Designing a minibinder for a mixed surface of charges and aromatic rings

How can one small protein suit a surface that is basic in one place, aromatic in another and acidic in a third? The target, Beta-lactamase-inhibitor-like PepSY-like domain-containing protein, poses this problem with a helical stretch rich in arginine and lysine beside loops bearing tyrosines and carboxylates. Covering such groups means displacing the water around them, a cost that new interactions must repay.

Target sequence: MKTLIIATMAILLTTATFAQASADYATVKKDMKETNKEEASIKKEKREERKALRKLEGKQASYQAKQQFAADFDNVTNVEWKRTNYFDEATFTKDDHTMTAFYDYNNQLVGTTEVKAFTDLPASAQSTINKKYKDYSVQKVIMFDDNEDNETDMLLYGHQFDDADNYFVELQKDNKAIILQVDMLGDVSFFTNMP

Starting binder, a helical design of 83 residues: SVLFDFIDRKFKKYFRKRFKNPDRAEKTGKKFYEEFLKWLKKNKPDSDLNLFNLHDAMEDFLDENRDLVDYYVDLDEELSASQ

This is the structural model for those sequences.
């Protein structure tokens, strides 16, 4: 009787401790879900404010994108803004280079393009293009520099690509124009036809 | 269209960030994207669509379906823990 009572009390204490730990875990998990709902409510309110501001601005690039651009870039000239169906775009000159900065629906920098020379491509890519596309002429080279802090996918030439640093090479043969993608390692792939 | 391809990828990325299993994330993302298209047609039939308002609509849809999102996230966690 004494031994059974001690064993029963030990089981009850162990069971109660396990039940308390299980209840604490469930409580913390529930609290995290409620916090997530509150964050979603705040994001929705901010989203409604952005919608209202966009109505007032019409088809113009957002005021917040322009403010963020001024924080992201200095010593720029000839800044021209446009809103596309995808981004607010600032085209500008910096250090005699033509650049475009792309801003997403949260007014954050997605990345930039800079006009480059063919000779700026990795040497292996230059060789590949000269061999494989020898009947084409190079019309334009751009470098896309991805903003690592923004996971918004980029769109160029009507096609999405992963948010990573890439070159794009515009080639033309007669009335046919194609776009090649070149990664930073020099690997060349077909990207799209020009429309 | 390119706009809708963009949103399709956004749904896949949304669940990839929240799931342990990438394949289940993509399948769930596709399912939510298809339901979003139905929701969009019903709730925004005359909208002049761009990525700005499609992103806002996607967030509205996810907010309305938060409990279902949480259900699939919890299910993925449970299935991953059993492996």
């Amino acid at each position: 009787m004494k031994t059974l009572i001690i064993a029963t009390m030990a089981i009850l204490l162990t069971t109660a401790t396990f039940a308390q730990a299980s209840a604490d875990y469930a409580t913390v998990k529930k609290d995290m879900k409620e916090t997530n709902k509150e964050e979603a409510s705040i994001k929705k309110e901010k989203r409604e404010e952005r919608k209202a501001l966009r109505k007032l601005e019409g088809k113009q690039a957002s005021y917040q994108a322009k403010q963020q651009f001024a924080a992201d870039f200095d010593n720029v000239t000839n800044v021209e803004w446009k809103r596309t169906n995808y981004f607010d775009e600032a085209t500008f000159t910096k250090d005699d280079h033509t650049m475009t900065a792309f801003y997403d629906y949260n007014n954050q920098l997605v990345g930039t393009t800079e006009v480059k020379a063919f000779t700026d491509l990795p040497a292996s890519a230059q060789s590949t293009i000269n061999k494989k596309y020898k009947d084409y002429s190079v019309q334009k080279v751009i470098m896309f520099d991805d903003n690592e802090d923004n996971e918004t996918d980029m769109l160029l030439y009507g096609h999405q690509f992963d948010d990573a640093d890439n070159y794009f090479v515009e080639l033309q043969k007669d009335n046919k124009a194609i776009i090649l993608q070149v990664d930073m390692l020099g690997d060349v792939s077909f990207f799209t036809n020009m429309p | 269209s390119v706009l809708f391809d963009f949103i399709d990828r956004k749904f896949k990325k949304y669940f990839r960030k929240r799931f342990k299993n990438p394949d289940r994330a993509e399948k769930t993302g596709k399912k939510f994207y298809e339901e979003f298209l139905k929701w969009l047609k019903k709730n925004k039939p005359d909208s002049d669509l761009n990525l700005f308002n499609l992103h806002d609509a996607m967030e509205d849809f996810l907010d309305e379906n938060r409990d279902l999102v949480d259900y699939y996230v919890d299910l993925d966690e449970e299935l991953s823990a059993s492996q």

All structures and binding effects here are inferred by computation, not observed in experiments. Each round makes substitutions in the binder and compares the variant with the running best, initially the starting design.

Round 1. What happens when p.Lys10Arg exchanges one basic side chain for another in the first helix?

Prediction: The substitution is predicted to boost binding and is carried forward. Lys10 lies against target Tyr105 and hydrogen-bonds to it, whereas Arg10 bonds to target Thr152. Binder Leu51 also leaves that tyrosine, but salt bridges appear from binder Lys13 to target Asp163 and from binder Glu59 to target Arg47 and Arg50. The benefit may therefore be partly indirect.

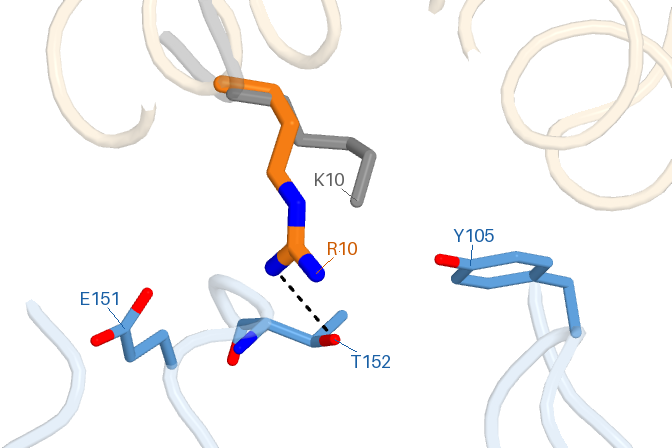
The p.Lys10Arg site with target Tyr105, Glu151 and Thr152; close-ups show the old side chain in gray, the new in orange and target residues in blue. In every panel, a dashed line is a polar contact in that particular model; some don't hold up in repeat predictions, and the text doesn't count them.

Round 2. How does the larger ring of p.His55Trp fare in the third helix?

Prediction: Predicted binding is essentially unchanged, so His55 stays. Histidine rests on target Tyr105, and tryptophan additionally reaches target Asp104 and Thr152, while binder Asn53 gains a hydrogen bond to target Arg54. Extra contacts do not automatically bring an advantage.

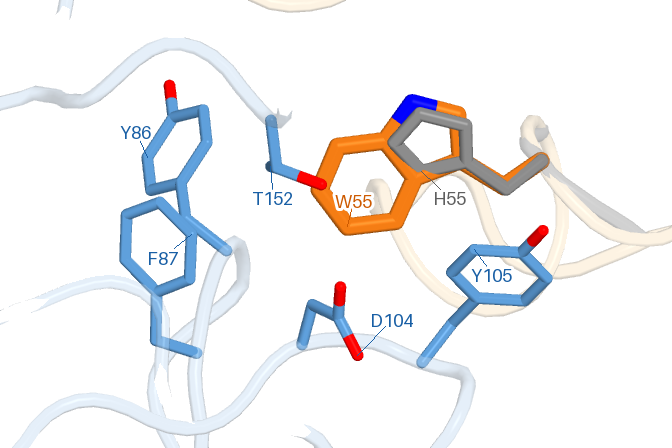
The p.His55Trp site with target Tyr86, Phe87, Asp104, Tyr105 and Thr152.

Round 3. What does p.Leu51His do at the start of the third helix?

Prediction: Predicted affinity falls sharply, and Leu51 stays. Both residues pack against target Tyr86 and form a backbone-to-backbone hydrogen bond with target Asn85. Histidine even adds a hydrogen bond to that tyrosine's backbone, but this may not repay the cost of covering a polar ring in place of a hydrophobic chain.

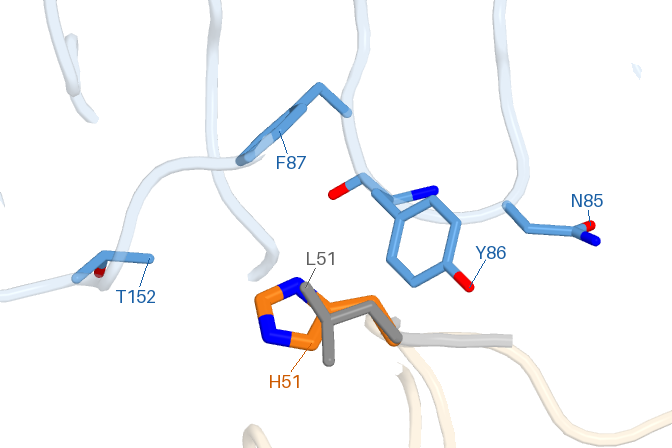
The p.Leu51His site with target Asn85, Tyr86, Phe87 and Thr152.

Round 4. What follows from p.Phe52Asp + p.Asp56Arg, both in the third helix?

Prediction: The pair is predicted to destabilize the complex greatly and is dropped. In the running best, Phe52 nestles among target Arg54, Arg83, Tyr86, Phe87, Asp88, Asp104 and Tyr105, while binder Asp56 forms salt bridges with target Arg50 and Arg54. The variant cannot be placed reliably on the target. Losing the ring, facing arginines with another arginine, or both could be responsible.

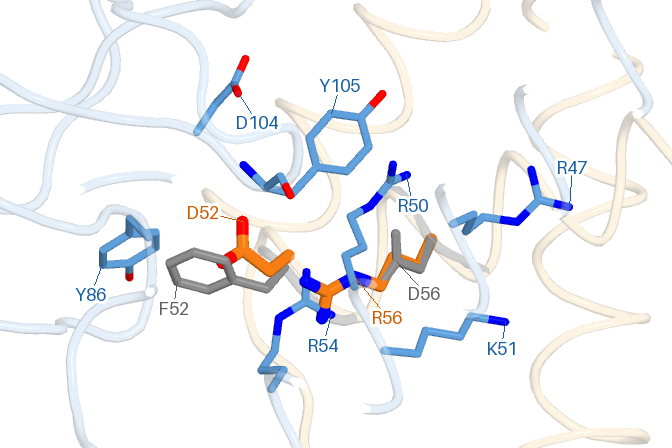
The p.Phe52Asp + p.Asp56Arg variant laid onto the earlier pose, with target Arg47, Arg50, Lys51, Arg54, Tyr86, Asp104 and Tyr105.

Round 5. How does p.Val2Phe affect the tip of the first helix?

Prediction: Predicted binding is reduced, so Val2 remains. Valine touches target Tyr86 and Leu155, and phenylalanine extends to target Asp153 and Gln160 as well. Despite gains elsewhere, binder Phe6 loses target Leu155 and Gln160, and binder Arg9 loses its salt bridge to target Asp162. The larger group may displace its neighbors.

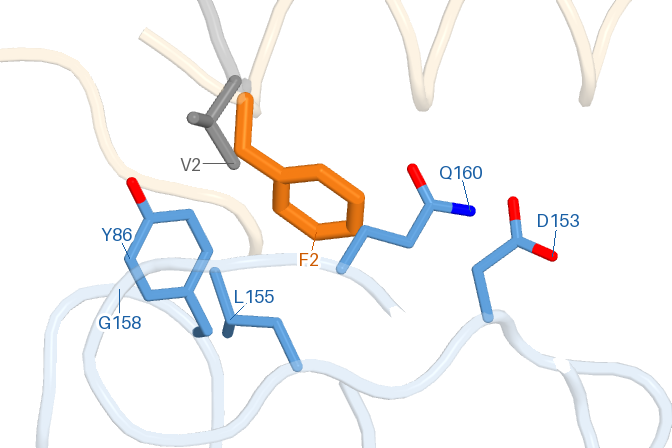
The p.Val2Phe site with target Tyr86, Asp153, Leu155, Gly158 and Gln160.

Round 6. What comes of p.Asn50Leu, in the loop before the third helix?

Prediction: This variant is expected to be a much weaker binder and is set aside. Asn50 sits against target Asn85, but with leucine no dependable bound arrangement emerges. That contact hardly explains so large an effect. Asparagine often caps the start of a helix, so a structural role is possible.

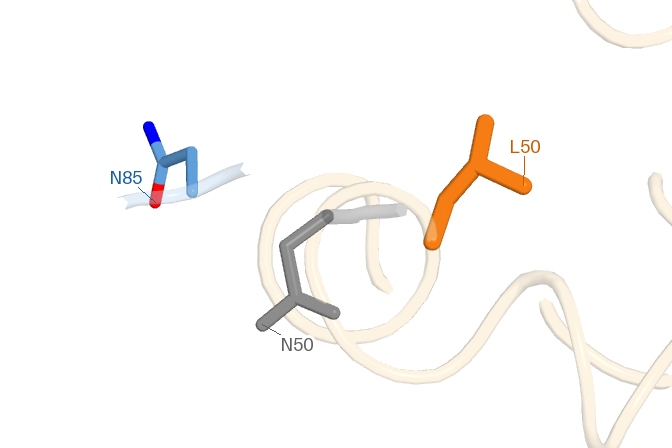
The p.Asn50Leu variant laid onto the earlier pose, with target Asn85.

Round 7. What is the effect of reversing a charge and changing a ring with p.Arg10Glu + p.His55Phe?

Prediction: Predicted affinity rises, and both substitutions enter the running best. Position 10 gives up its hydrogen bond to target Thr152 and puts a negative charge near target Asp153, while binder Lys13 loses its bridge to target Asp163. Binder Phe55 rests on target Tyr105, as histidine does. These contacts do not explain the gain. A less polar ring may suit the tyrosine, but neither substitution is tested alone.

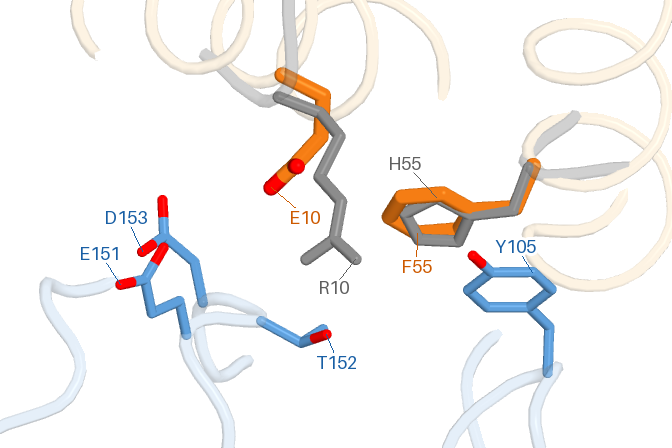
The p.Arg10Glu + p.His55Phe sites with target Tyr105, Glu151, Thr152 and Asp153.

Round 8. Where does p.Val2Trp + p.Glu10Lys take the design?

Prediction: The pair is predicted to diminish binding markedly and is discarded. Lys10 replaces the like-charge approach with a hydrogen bond to target Tyr105. Binder Trp2 keeps valine's partners, reaches target Asp153 and hydrogen-bonds to target Gln160, which binder Phe6 and Arg9 no longer touch. This resembles the displacement suggested in round 5, though the lysine may also contribute.

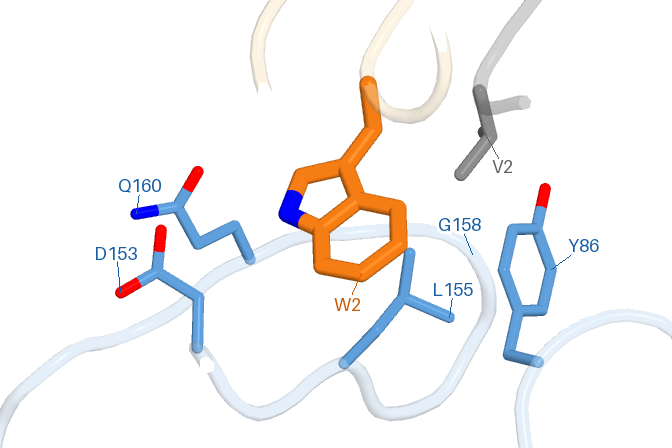
The p.Val2Trp site with target Tyr86, Asp153, Leu155, Gly158 and Gln160.

Round 9. What if two glutamates become tyrosines through p.Glu10Tyr + p.Glu59Tyr?

Prediction: Predicted affinity falls, and both glutamates stay. Tyr10 only grazes target Tyr105. In the binder's third helix, Glu59 bridges to target Arg47 and Arg50 and hydrogen-bonds to target Tyr105, whereas its replacement merely leans on target Arg47. Losing those polar links is a plausible cause, although the two substitutions are not separated.

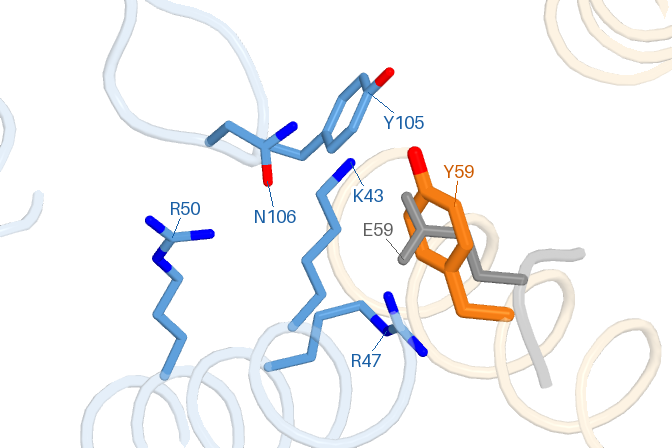
The p.Glu59Tyr site with target Lys43, Arg47, Arg50, Tyr105 and Asn106.

Round 10. How does p.Phe52Ile, one hydrophobic residue for another, compare?

Prediction: Predicted binding is greatly reduced, so Phe52 is kept. Its ring contacts a cluster including target Tyr86, Phe87 and Tyr105, while the isoleucine variant has no trustworthy docked position. Hydrophobicity alone seems insufficient, and the ring's size and flat shape probably matter.

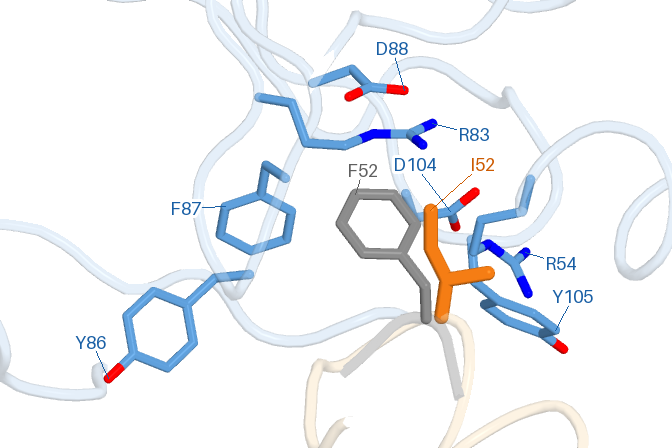
The p.Phe52Ile variant laid onto the earlier pose, with target Arg54, Arg83, Tyr86, Phe87, Asp88, Asp104 and Tyr105.

Round 11. What happens when p.Glu59Gln turns a carboxylate into an amide?

Prediction: Predicted affinity falls steeply, and the running best stands. Glutamine still touches target Arg47 but lacks the salt bridges to target Arg47 and Arg50 and the hydrogen bond to target Tyr105. Binder Arg9 also loses its bridge to target Asp162. Because glutamine is nearly the same size as glutamate, the result points to the charged group.

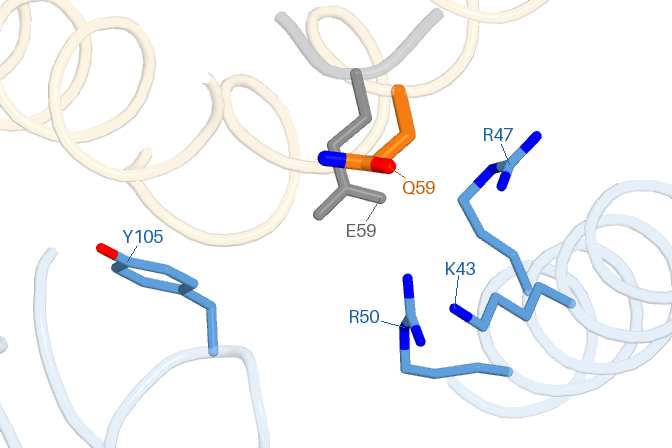
The p.Glu59Gln site with target Lys43, Arg47, Arg50 and Tyr105.

Round 12. How does p.Asn53Asp + p.Glu59Arg, which rearranges charge along the third helix, turn out?

Prediction: The variant is expected to be a far weaker binder and is not kept. Asn53 brushes target Arg54, while aspartate there finds no lasting partner. Binder Arg59 hydrogen-bonds to target Asn106, but forfeits glutamate's salt bridges and brings positive charge near target Arg50. Round 11 makes this reversal the likelier cause.

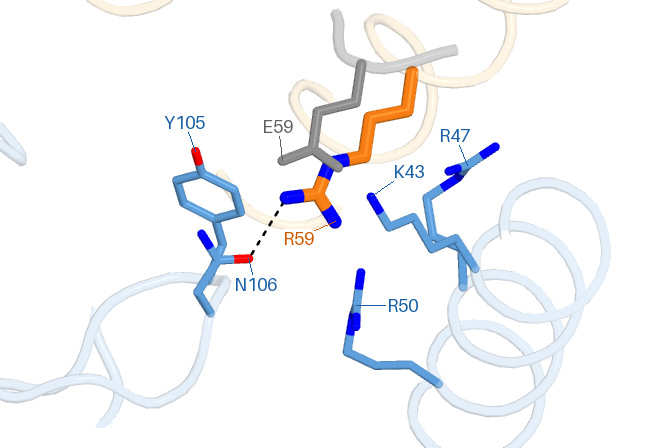
The p.Glu59Arg site with target Lys43, Arg47, Arg50, Tyr105 and Asn106.

Round 13. What results from p.Arg9Leu + p.Phe52Glu?

Prediction: The pair is predicted to destabilize the complex severely and is dropped. It removes both the arginine that bridges to target Asp153 and Asp162 and the ring seated among the target's aromatics, and no credible binding geometry is found. Given round 10, losing the ring could suffice, so the arginine's own importance remains uncertain.

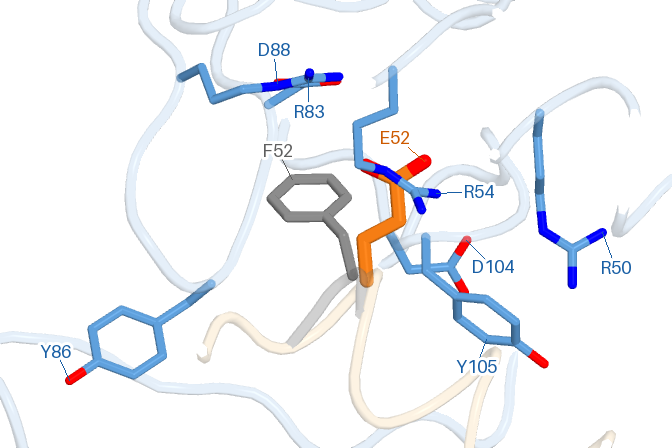
The p.Phe52Glu site, with the variant laid onto the earlier pose, beside target Arg50, Arg54, Arg83, Tyr86, Asp88, Asp104 and Tyr105.

Round 14. What about shortening one side chain and enlarging another with p.Leu3Val + p.Asp56Tyr?

Prediction: Together they are predicted to diminish binding, and neither is kept. Val3 preserves leucine's contact with target Tyr86. Binder Tyr56 lies along target Arg47, Arg50 and Lys51 and hydrogen-bonds to the backbone of target Tyr105. However, aspartate's bridges to target Arg50 and Arg54 vanish, as does the bridge from binder Glu59 to target Arg50. Packing may be a poor substitute for charge pairing here.

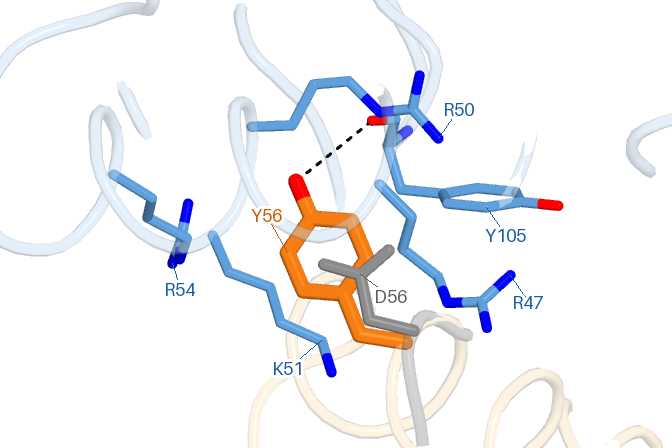
The p.Asp56Tyr site with target Arg47, Arg50, Lys51, Arg54 and Tyr105.

Round 15. What does p.Glu59Asp do, with the same charge on a shorter chain?

Prediction: Predicted binding is reduced, though less than with glutamine, and Glu59 stays. Aspartate still touches target Arg47 and hydrogen-bonds to target Tyr105, but the salt bridges are gone. This position appears to need reach as well as charge.

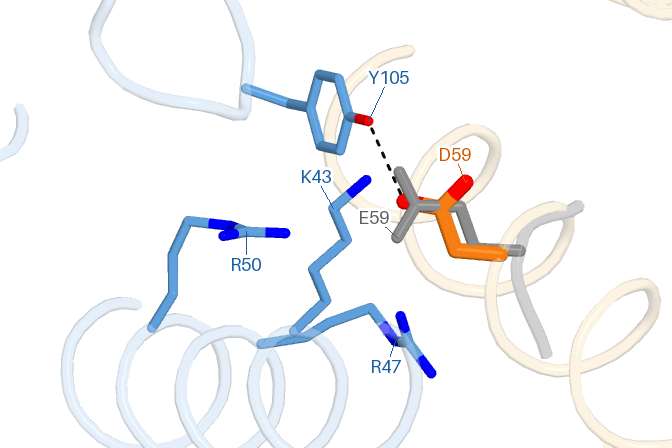
The p.Glu59Asp site with target Lys43, Arg47, Arg50 and Tyr105.

Round 16. How does the design respond to p.Lys13Arg + p.Arg66Gln, in the first and third helices?

Prediction: Predicted affinity holds about level, and the running best is retained. Arg13 keeps lysine's salt bridge to target Asp153 but not its hydrogen bond to the backbone of target Glu151. Binder position 66 loses only a glancing contact with target Ala40. Preserving the charge pair may be enough.

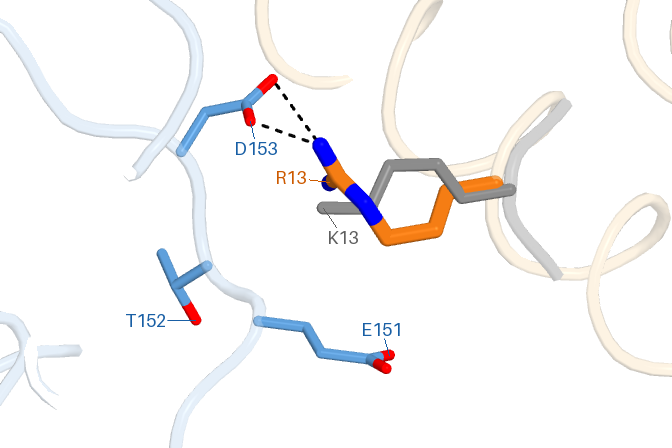
The p.Lys13Arg site with target Glu151, Thr152 and Asp153.

Round 17. What does p.Asp23Glu + p.Lys27Ala bring about in the second helix?

Prediction: Predicted binding is practically unchanged, and the pair is not adopted. Neither position steadily touches the target before or after, which probably explains the indifference.

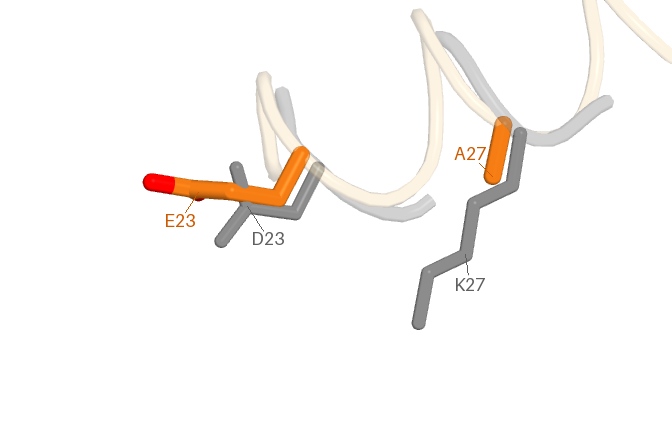
The p.Asp23Glu + p.Lys27Ala sites, with no target residue near enough to draw.

The overall best is the design from round 7. It differs from the start by p.Lys10Glu + p.His55Phe and is expected to be a much stronger binder than the starting design.

Final sequence: SVLFDFIDREFKKYFRKRFKNPDRAEKTGKKFYEEFLKWLKKNKPDSDLNLFNLFDAMEDFLDENRDLVDYYVDLDEELSASQ

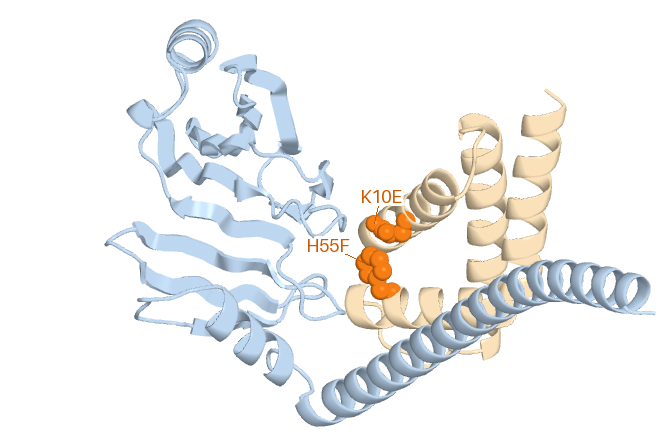
The whole final complex, with the target pale blue, the binder pale orange and side chains that differ from the start as orange spheres.

Against this target, the predictions favor a hydrophobic center with matched charges beside it. At the center, they favor binder Phe52 among the target's aromatic rings, nonpolar Leu51 against target Tyr86, and Asn50 in the binder's preceding loop. Binder Phe55 and Glu10 are favored as a pair, with their separate contributions unknown.

Facing the target's basic helix, the predictions favor acidic binder residues, most clearly a full-length glutamate at 59 and probably aspartate at 56. Opposite the target's acidic loop, the best design keeps basic residues at 9, 13 and 17, though none is tested alone. The changes to avoid in the binder are a bulky ring at 2, leucine at 50, histidine at 51, loss of the ring at 52, and neutralizing, reversing or shortening the acid at 59.